# A minibinder on the MTTase N-terminal domain, step by step

The starting design is a 93-residue minibinder that rests two helices and their neighboring loops against the MTTase N-terminal domain of tRNA-2-methylthio-N(6)-dimethylallyladenosine synthase from Xylella fastidiosa. All structures and binding outcomes here are computational predictions, and none has been measured.

Target sequence: GKLFIKTHGCQMNEYDSAKMADVLTTTEALELTDNPEEADIILINTCSIREKAQEKVFSQLGRWRALKTNGRDVIIGVGGCVASQEGETIVKRAPYVDLVFGPQTLHRLPDMIRARRE

Starting design: MSKREARRRLRRMLRLLRKRGRKKGGIYLISELKIMYRIKEALKNSKKMSEEELEREAEYLKRQMKREFKKLERHFPEDREQFRELIERLEKI

The two are predicted to dock like this:
Amino acid sequence: GKLFIKTHGCQMNEYDSAKMADVLTTTEALELTDNPEEADIILINTCSIREKAQEKVFSQLGRWRALKTNGRDVIIGVGGCVASQEGETIVKRAPYVDLVFGPQTLHRLPDMIRARRE
Amino acid sequence: MSKREARRRLRRMLRLLRKRGRKKGGIYLISELKIMYRIKEALKNSKKMSEEELEREAEYLKRQMKREFKKLERHFPEDREQFRELIERLEKI
């Protein structure tokens, strides 16, 4: 399958996104793509969901929502420093998101993706 | 009394979900977050709900939590015993 990762711009997020790519391409037979419309798994990695950054994240998620209704089983994940603290906001504004993960749980993504697909 | 008991059960269920994901950053399926949100809504609205409505909601959410924990147990072999303990505690609620 194909993996698309959207990274918001700090050095720590770039590092975490590289780790996400490594973990998932090594263990899940996934290839990176630059095109979210081709992806079976879409991850957005952000350091925080502050008001301005939050709106960008939810706007982007809204664009990807349509990909899930297209007859394809697309998994959307939201990562970052505040993912567990902002779960209520994600449930309210983007209930089509499949999983939420923090930066210290990247190694758990393969297991969580398998749990989601069950 | 029955409402008081139902609210107590919902609070205990909420603590179990929070405990499961408390480790740094956590990782949750959205289905788990949706359960957590519904527990909070039921507690918030409990004064406006009948005893029967609140009991049905608590039982429904308990079944959904158990389903999610069993799924996670199957897919997280490193944490299988931890999920078994969570399920056992949930069954006593």

Binder residues discussed here are all numbered below 80, and target residues above it. The binder's central loop runs into helix 2 alongside a target strand, with backbone hydrogen bonds from G26, Y28 and I30 to G102, V100 and D98. Helix 2 continues across the target's E88 and V91. On the other side, the binder's I27, L29, L72 and F76 surround M112, while R74 and D79 form salt bridges with E118 and R108.

Each step mutates the parent sequence, meaning the best design so far.

## The central loop and helix 2

With K24->S, Y28->M and L72->N, predicted binding comes out weaker than for the starting design. The polar N72 gives up leucine's contact with target M112, and the loop loses its backbone hydrogen bonds to V100 and G102. Either loss could matter, and the starting design remains the parent.

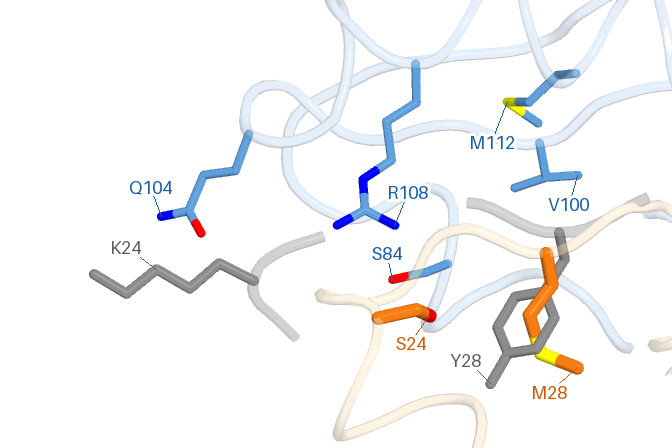
Y28->M and K24->S near target V100, Q104, R108 and M112, with old side chains in gray, new ones in orange and target residues in blue. These views use one predicted model apiece and draw its polar contacts as dashes; some don't hold up in repeat predictions, and the text doesn't count them.

When Y37->H is introduced, modelled binding improves slightly. This helix 2 position still lies against target E88, V91 and K92, but histidine adds a hydrogen bond to the E88 carboxylate, a possible source of the small gain. H37 is carried forward.

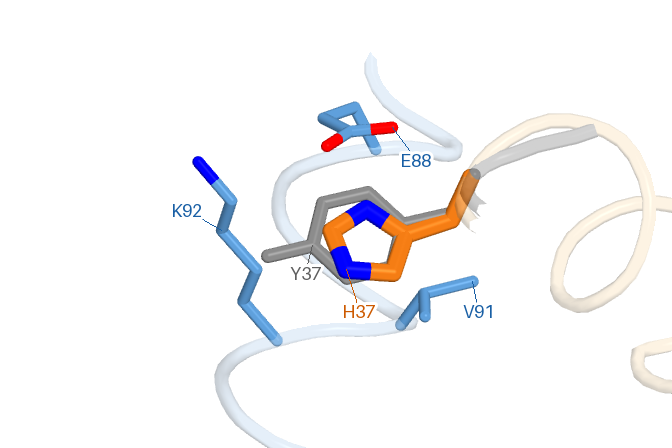
Y37->H beside target E88, V91 and K92.

If you make I27->M and E73->M, predicted binding stays put. M27 reaches the same target residues as isoleucine, including the hydrophobic F101, L109 and M112, while position 73 on helix 3 has no lasting target contact in either form. The parent sequence is unchanged.

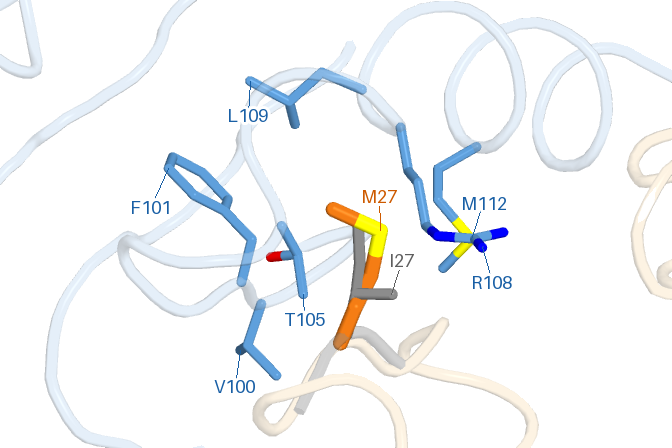
I27->M among target F101, T105, R108, L109 and M112.

With L29->D, H37->K and H75->Q, computed binding comes out far weaker, and the mutations are dropped. The binder can no longer be placed reliably, so there are no new contacts to read. One plausible problem is the charged aspartate where L29 used to lie against target M112 and R116.

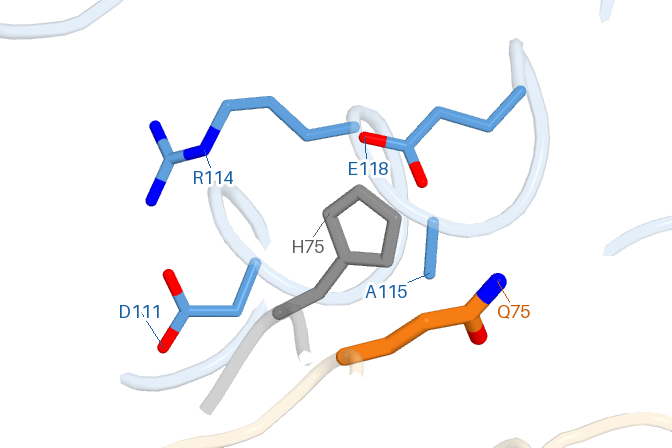
H75->Q with target D111, R114, A115 and E118.

When I30->M and H37->Y enter the parent sequence, predicted binding is essentially unchanged. M30 extends beyond target V97 and D98 to I90, V91 and P95, but target E88 loses both its hydrogen bond from H37 and its salt bridge with K40. Gains and losses may cancel, and the parent stays.

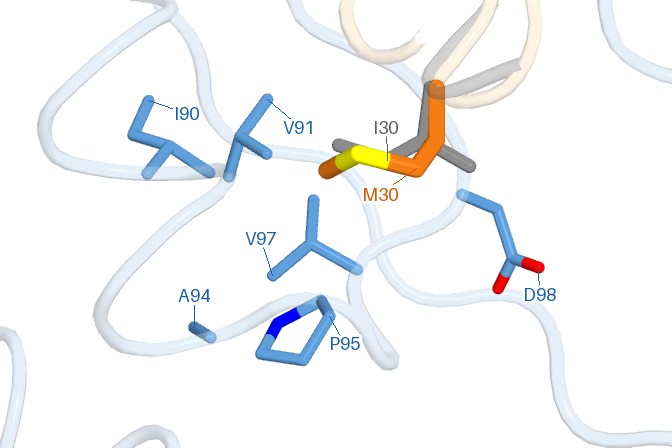
I30->M beside target I90, V91, P95, V97 and D98.

If you make G26->H, I27->V and H37->R, modelled binding goes down, so none is kept. H26 preserves the backbone bond to target G102, but the shorter V27 no longer reaches L109. R37 loses the hydrogen bond to E88 and brings a positive charge close to target K92, which probably repels it.

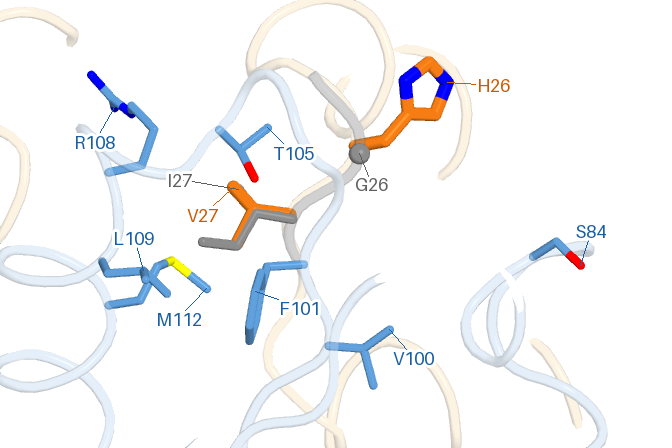
I27->V and G26->H near target S84, F101, L109 and M112.

With I27->M and I30->M together, predicted binding comes out stronger, and both join the parent sequence. The long, flexible M30 adds target V91 and P95 while holding its backbone bond to D98, and M27 lies against T105, R108 and M112. The wider hydrophobic reach at 30 may help, but each mutation has already appeared in a neutral pair, so neither earns the credit alone.

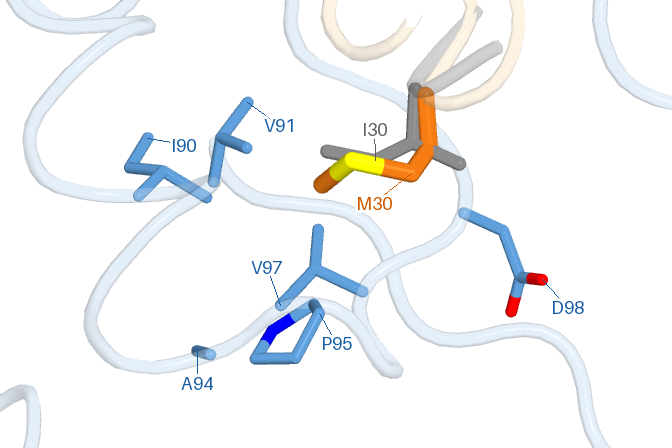
I30->M against target V91, P95, V97 and D98.

## Around the target's S84 and E88

When G26->H and H75->P are introduced, computed binding is greatly weakened, and the pair is discarded. H26 picks up target S84, while P75 touches D111 and A115 but loses histidine's contacts with R114 and E118. Proline also lacks a backbone NH, so it may disturb the end of helix 3.

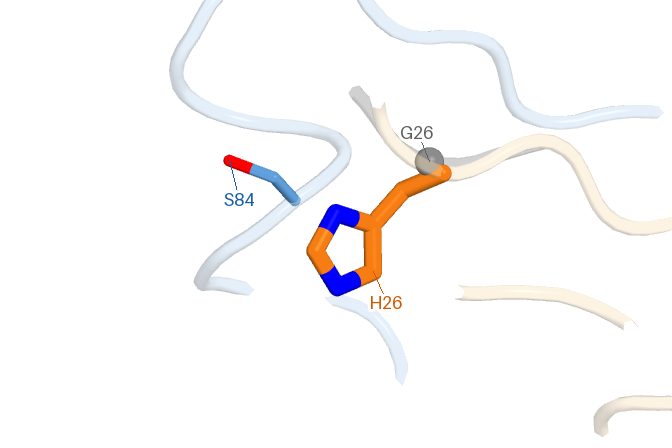
G26->H next to target S84.

If you make Y28->W and K40->N, predicted binding holds level. The larger W28 keeps the backbone bond to target V100 and reaches S84, but the neutral N40 gives up the salt bridge to E88, and L29 slips off M112 and R116. The trade appears to be even, and the parent stands.

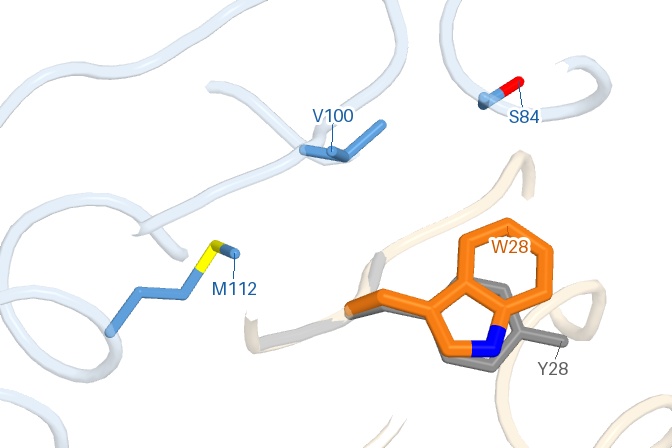
Y28->W with target S84, V100 and M112.

With H37->Y alone, modelled binding comes out about equal to the parent's. Tyrosine covers target E88, V91 and K92 without histidine's hydrogen bond, while the binder's R18 gains one to S84. H37 stays, although its advantage over tyrosine looks marginal and may depend on the surrounding sequence.

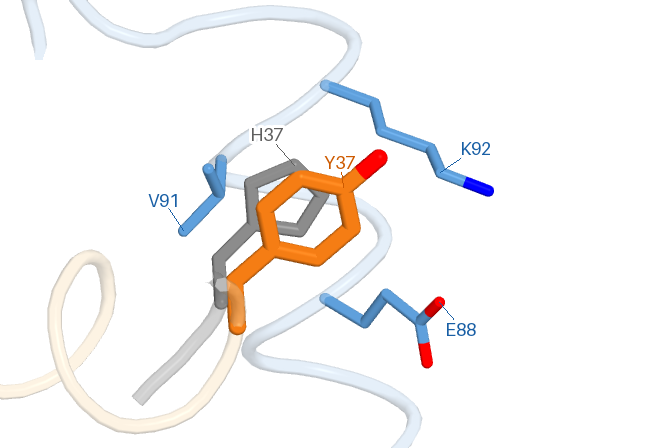
H37->Y beside target E88, V91 and K92.

## The M112 patch and the face of helix 2

When K24->L, Y28->M and L72->M are introduced, predicted binding improves, and all three are carried forward. L24 only grazes the target, and M28 keeps the backbone bond to V100. On helix 3, M72 settles against target M112, which L72 no longer reaches in the parent.

That nonpolar contact may outweigh the loss of the backbone bond between G26 and G102, though no variant isolates it. Y28->M also appears in the weaker first step, which suggests that its partners at 24 and 72, or the changed parent, make the difference.

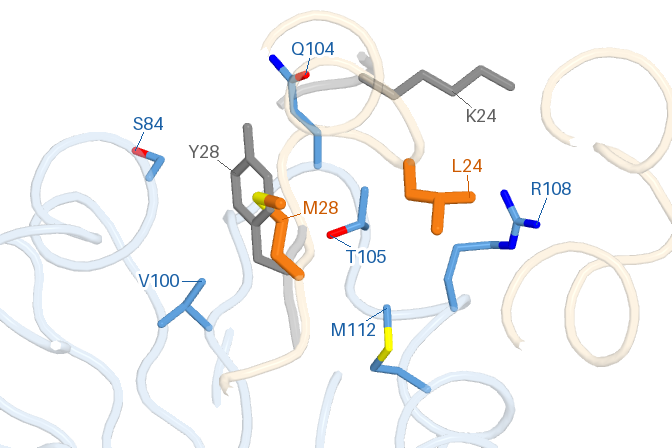
Y28->M and K24->L near target V100, T105, R108 and M112.

If you make H37->N in this new parent, computed binding goes down slightly. The smaller asparagine still touches target V91 but loses both the packing and the hydrogen bond with E88. Polarity alone seems insufficient without the reach, and H37 is retained.

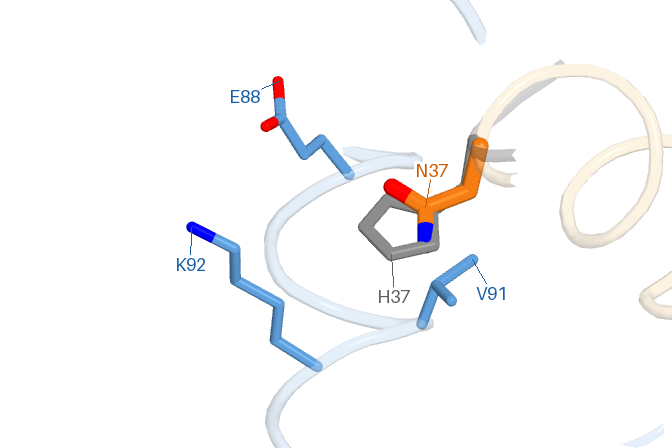
H37->N with target E88, V91 and K92.

With L24->H and M27->T, predicted binding comes out weaker, and neither is kept. H24 leans on target R108, and T27 forms hydrogen bonds to T105 and the G102 backbone. However, T27 loses R108 and L109, and M72 comes away from M112. The new polar bonds apparently fail to repay the lost packing.

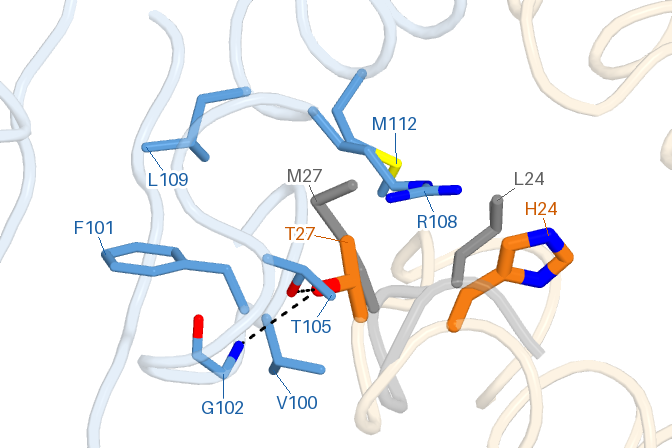
M27->T and L24->H among target F101, G102, T105, R108, L109 and M112.

When K34->L and D79->Q are introduced, modelled binding is weakened, so the parent stays. Leucine cannot donate lysine's hydrogen bond to the backbone of target P95, and only brushes V91. Q79 reduces the salt bridge with target R108 to a hydrogen bond. Either change could account for the drop.

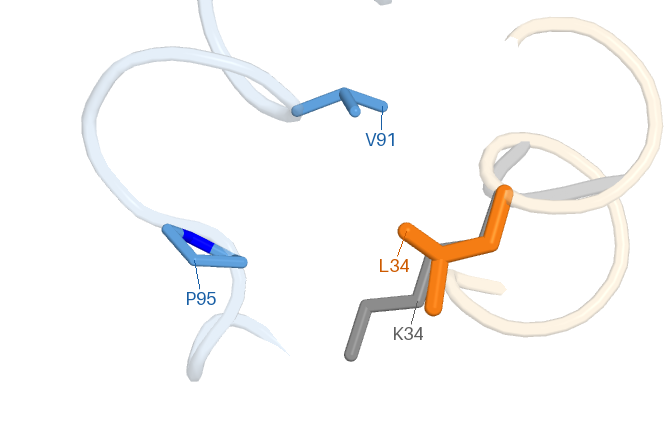
K34->L near target V91 and P95.

If you make M28->F and L29->V, predicted binding falls sharply, and the pair is rejected. F28 maintains the backbone bond to target V100, but the short, branched V29 abandons M112, A115 and R116 and merely skims D98 and L99. Its neighbors M27 and M30 lose contacts too. Because other aromatic residues are tolerated at 28, valine is the likelier cause.

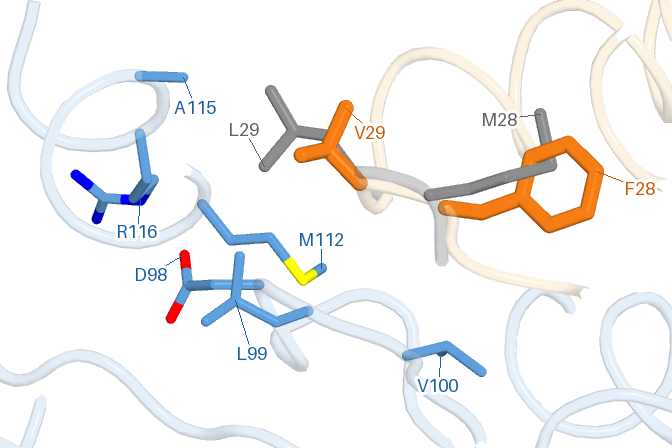
L29->V and M28->F with target D98, L99, V100, M112, A115 and R116.

## The end of helix 3 and the loop beyond

With H75->Q and F76->L, computed binding comes out weaker, leaving the parent in place. Q75 keeps the hydrogen bond to target E118 but loses R114. Where the F76 ring spans target R108, D111 and M112, leucine reaches only M112, and M72 loses its contact there. Thinner coverage of this target helix probably explains the decline.

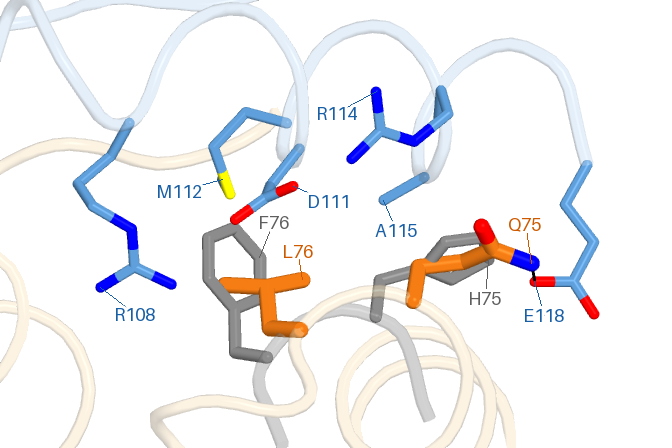
H75->Q and F76->L along target R108, D111, M112, R114, A115 and E118.

When M30->N and F76->K are introduced, predicted binding is severely weakened, and both are dropped. No dependable bound arrangement emerges, so contacts cannot explain the result. Both mutations put a polar group in place of a broadly packed hydrophobic side chain, and K76 might also be repelled by target R108.

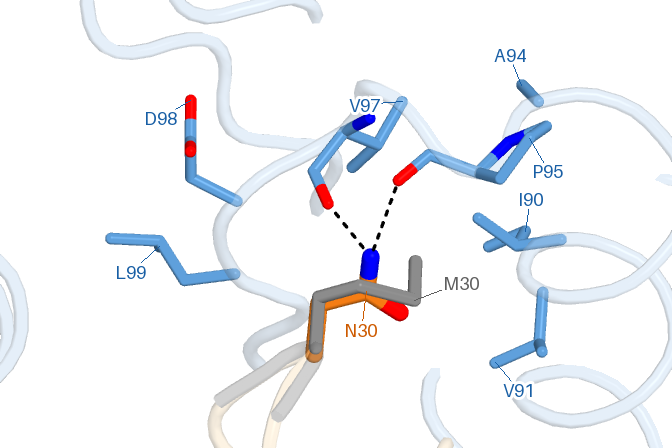
M30->N with target I90, V91, P95, V97 and D98.

If you make H75->Y and F76->N, modelled binding goes down, and the parent is retained. Y75 preserves histidine's contacts, including the hydrogen bond to target E118, whereas N76 hardly engages R108, D111 or M112. The binder's K40 and R74 also lose their salt bridges. Removing the phenylalanine ring looks like the costlier mutation, though it is not tested alone.

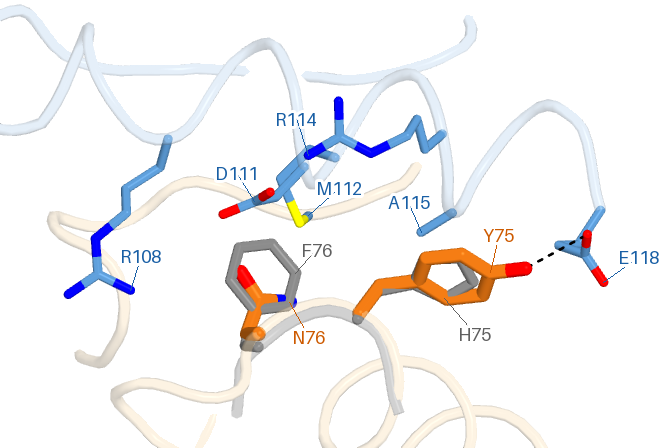
H75->Y and F76->N along target R108, D111, M112, R114, A115 and E118.

## The whole interface

The best design overall comes from the eleventh step and carries K24->L, I27->M, Y28->M, I30->M, Y37->H and L72->M. It is predicted to bind far better than the starting design, with a confidently modelled interface.

Final design: MSKREARRRLRRMLRLLRKRGRKLGGMMLMSELKIMHRIKEALKNSKKMSEEELEREAEYLKRQMKREFKKMERHFPEDREQFRELIERLEKI

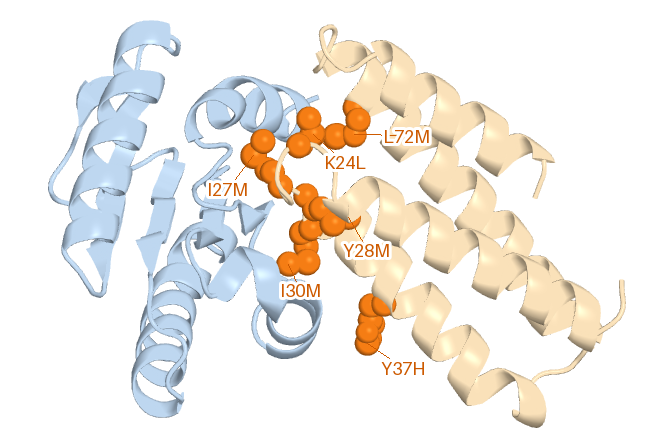
The whole final complex, with the target in pale blue, the binder in pale orange and side chains that differ from the start as orange spheres.

The predictions favor a binder that surrounds the target's M112 with sizeable nonpolar side chains: methionine at 27 and 72, leucine at 29 and phenylalanine at 76. They also favor methionine at 30, spread across the target's I90, V91, P95 and V97. Positions 28 and 30 hold V100 and D98 through backbone hydrogen bonds, which may be why 28 accepts several large side chains.

Around this core, the favored design matches the target's polar groups. H37 and K40 meet E88, with tyrosine a close alternative at 37. K34 bonds to the P95 backbone, R74 and H75 meet E118, and D79 pairs with R108.

The predictions disfavor small or polar replacements in the core, proline at 75, and positive charge at 37 near the target's K92. Most of these warnings come from combined mutations, so they are firmer as a pattern than for any single residue: keep the hydrophobic patches covered, and avoid trading that coverage for extra hydrogen bonds.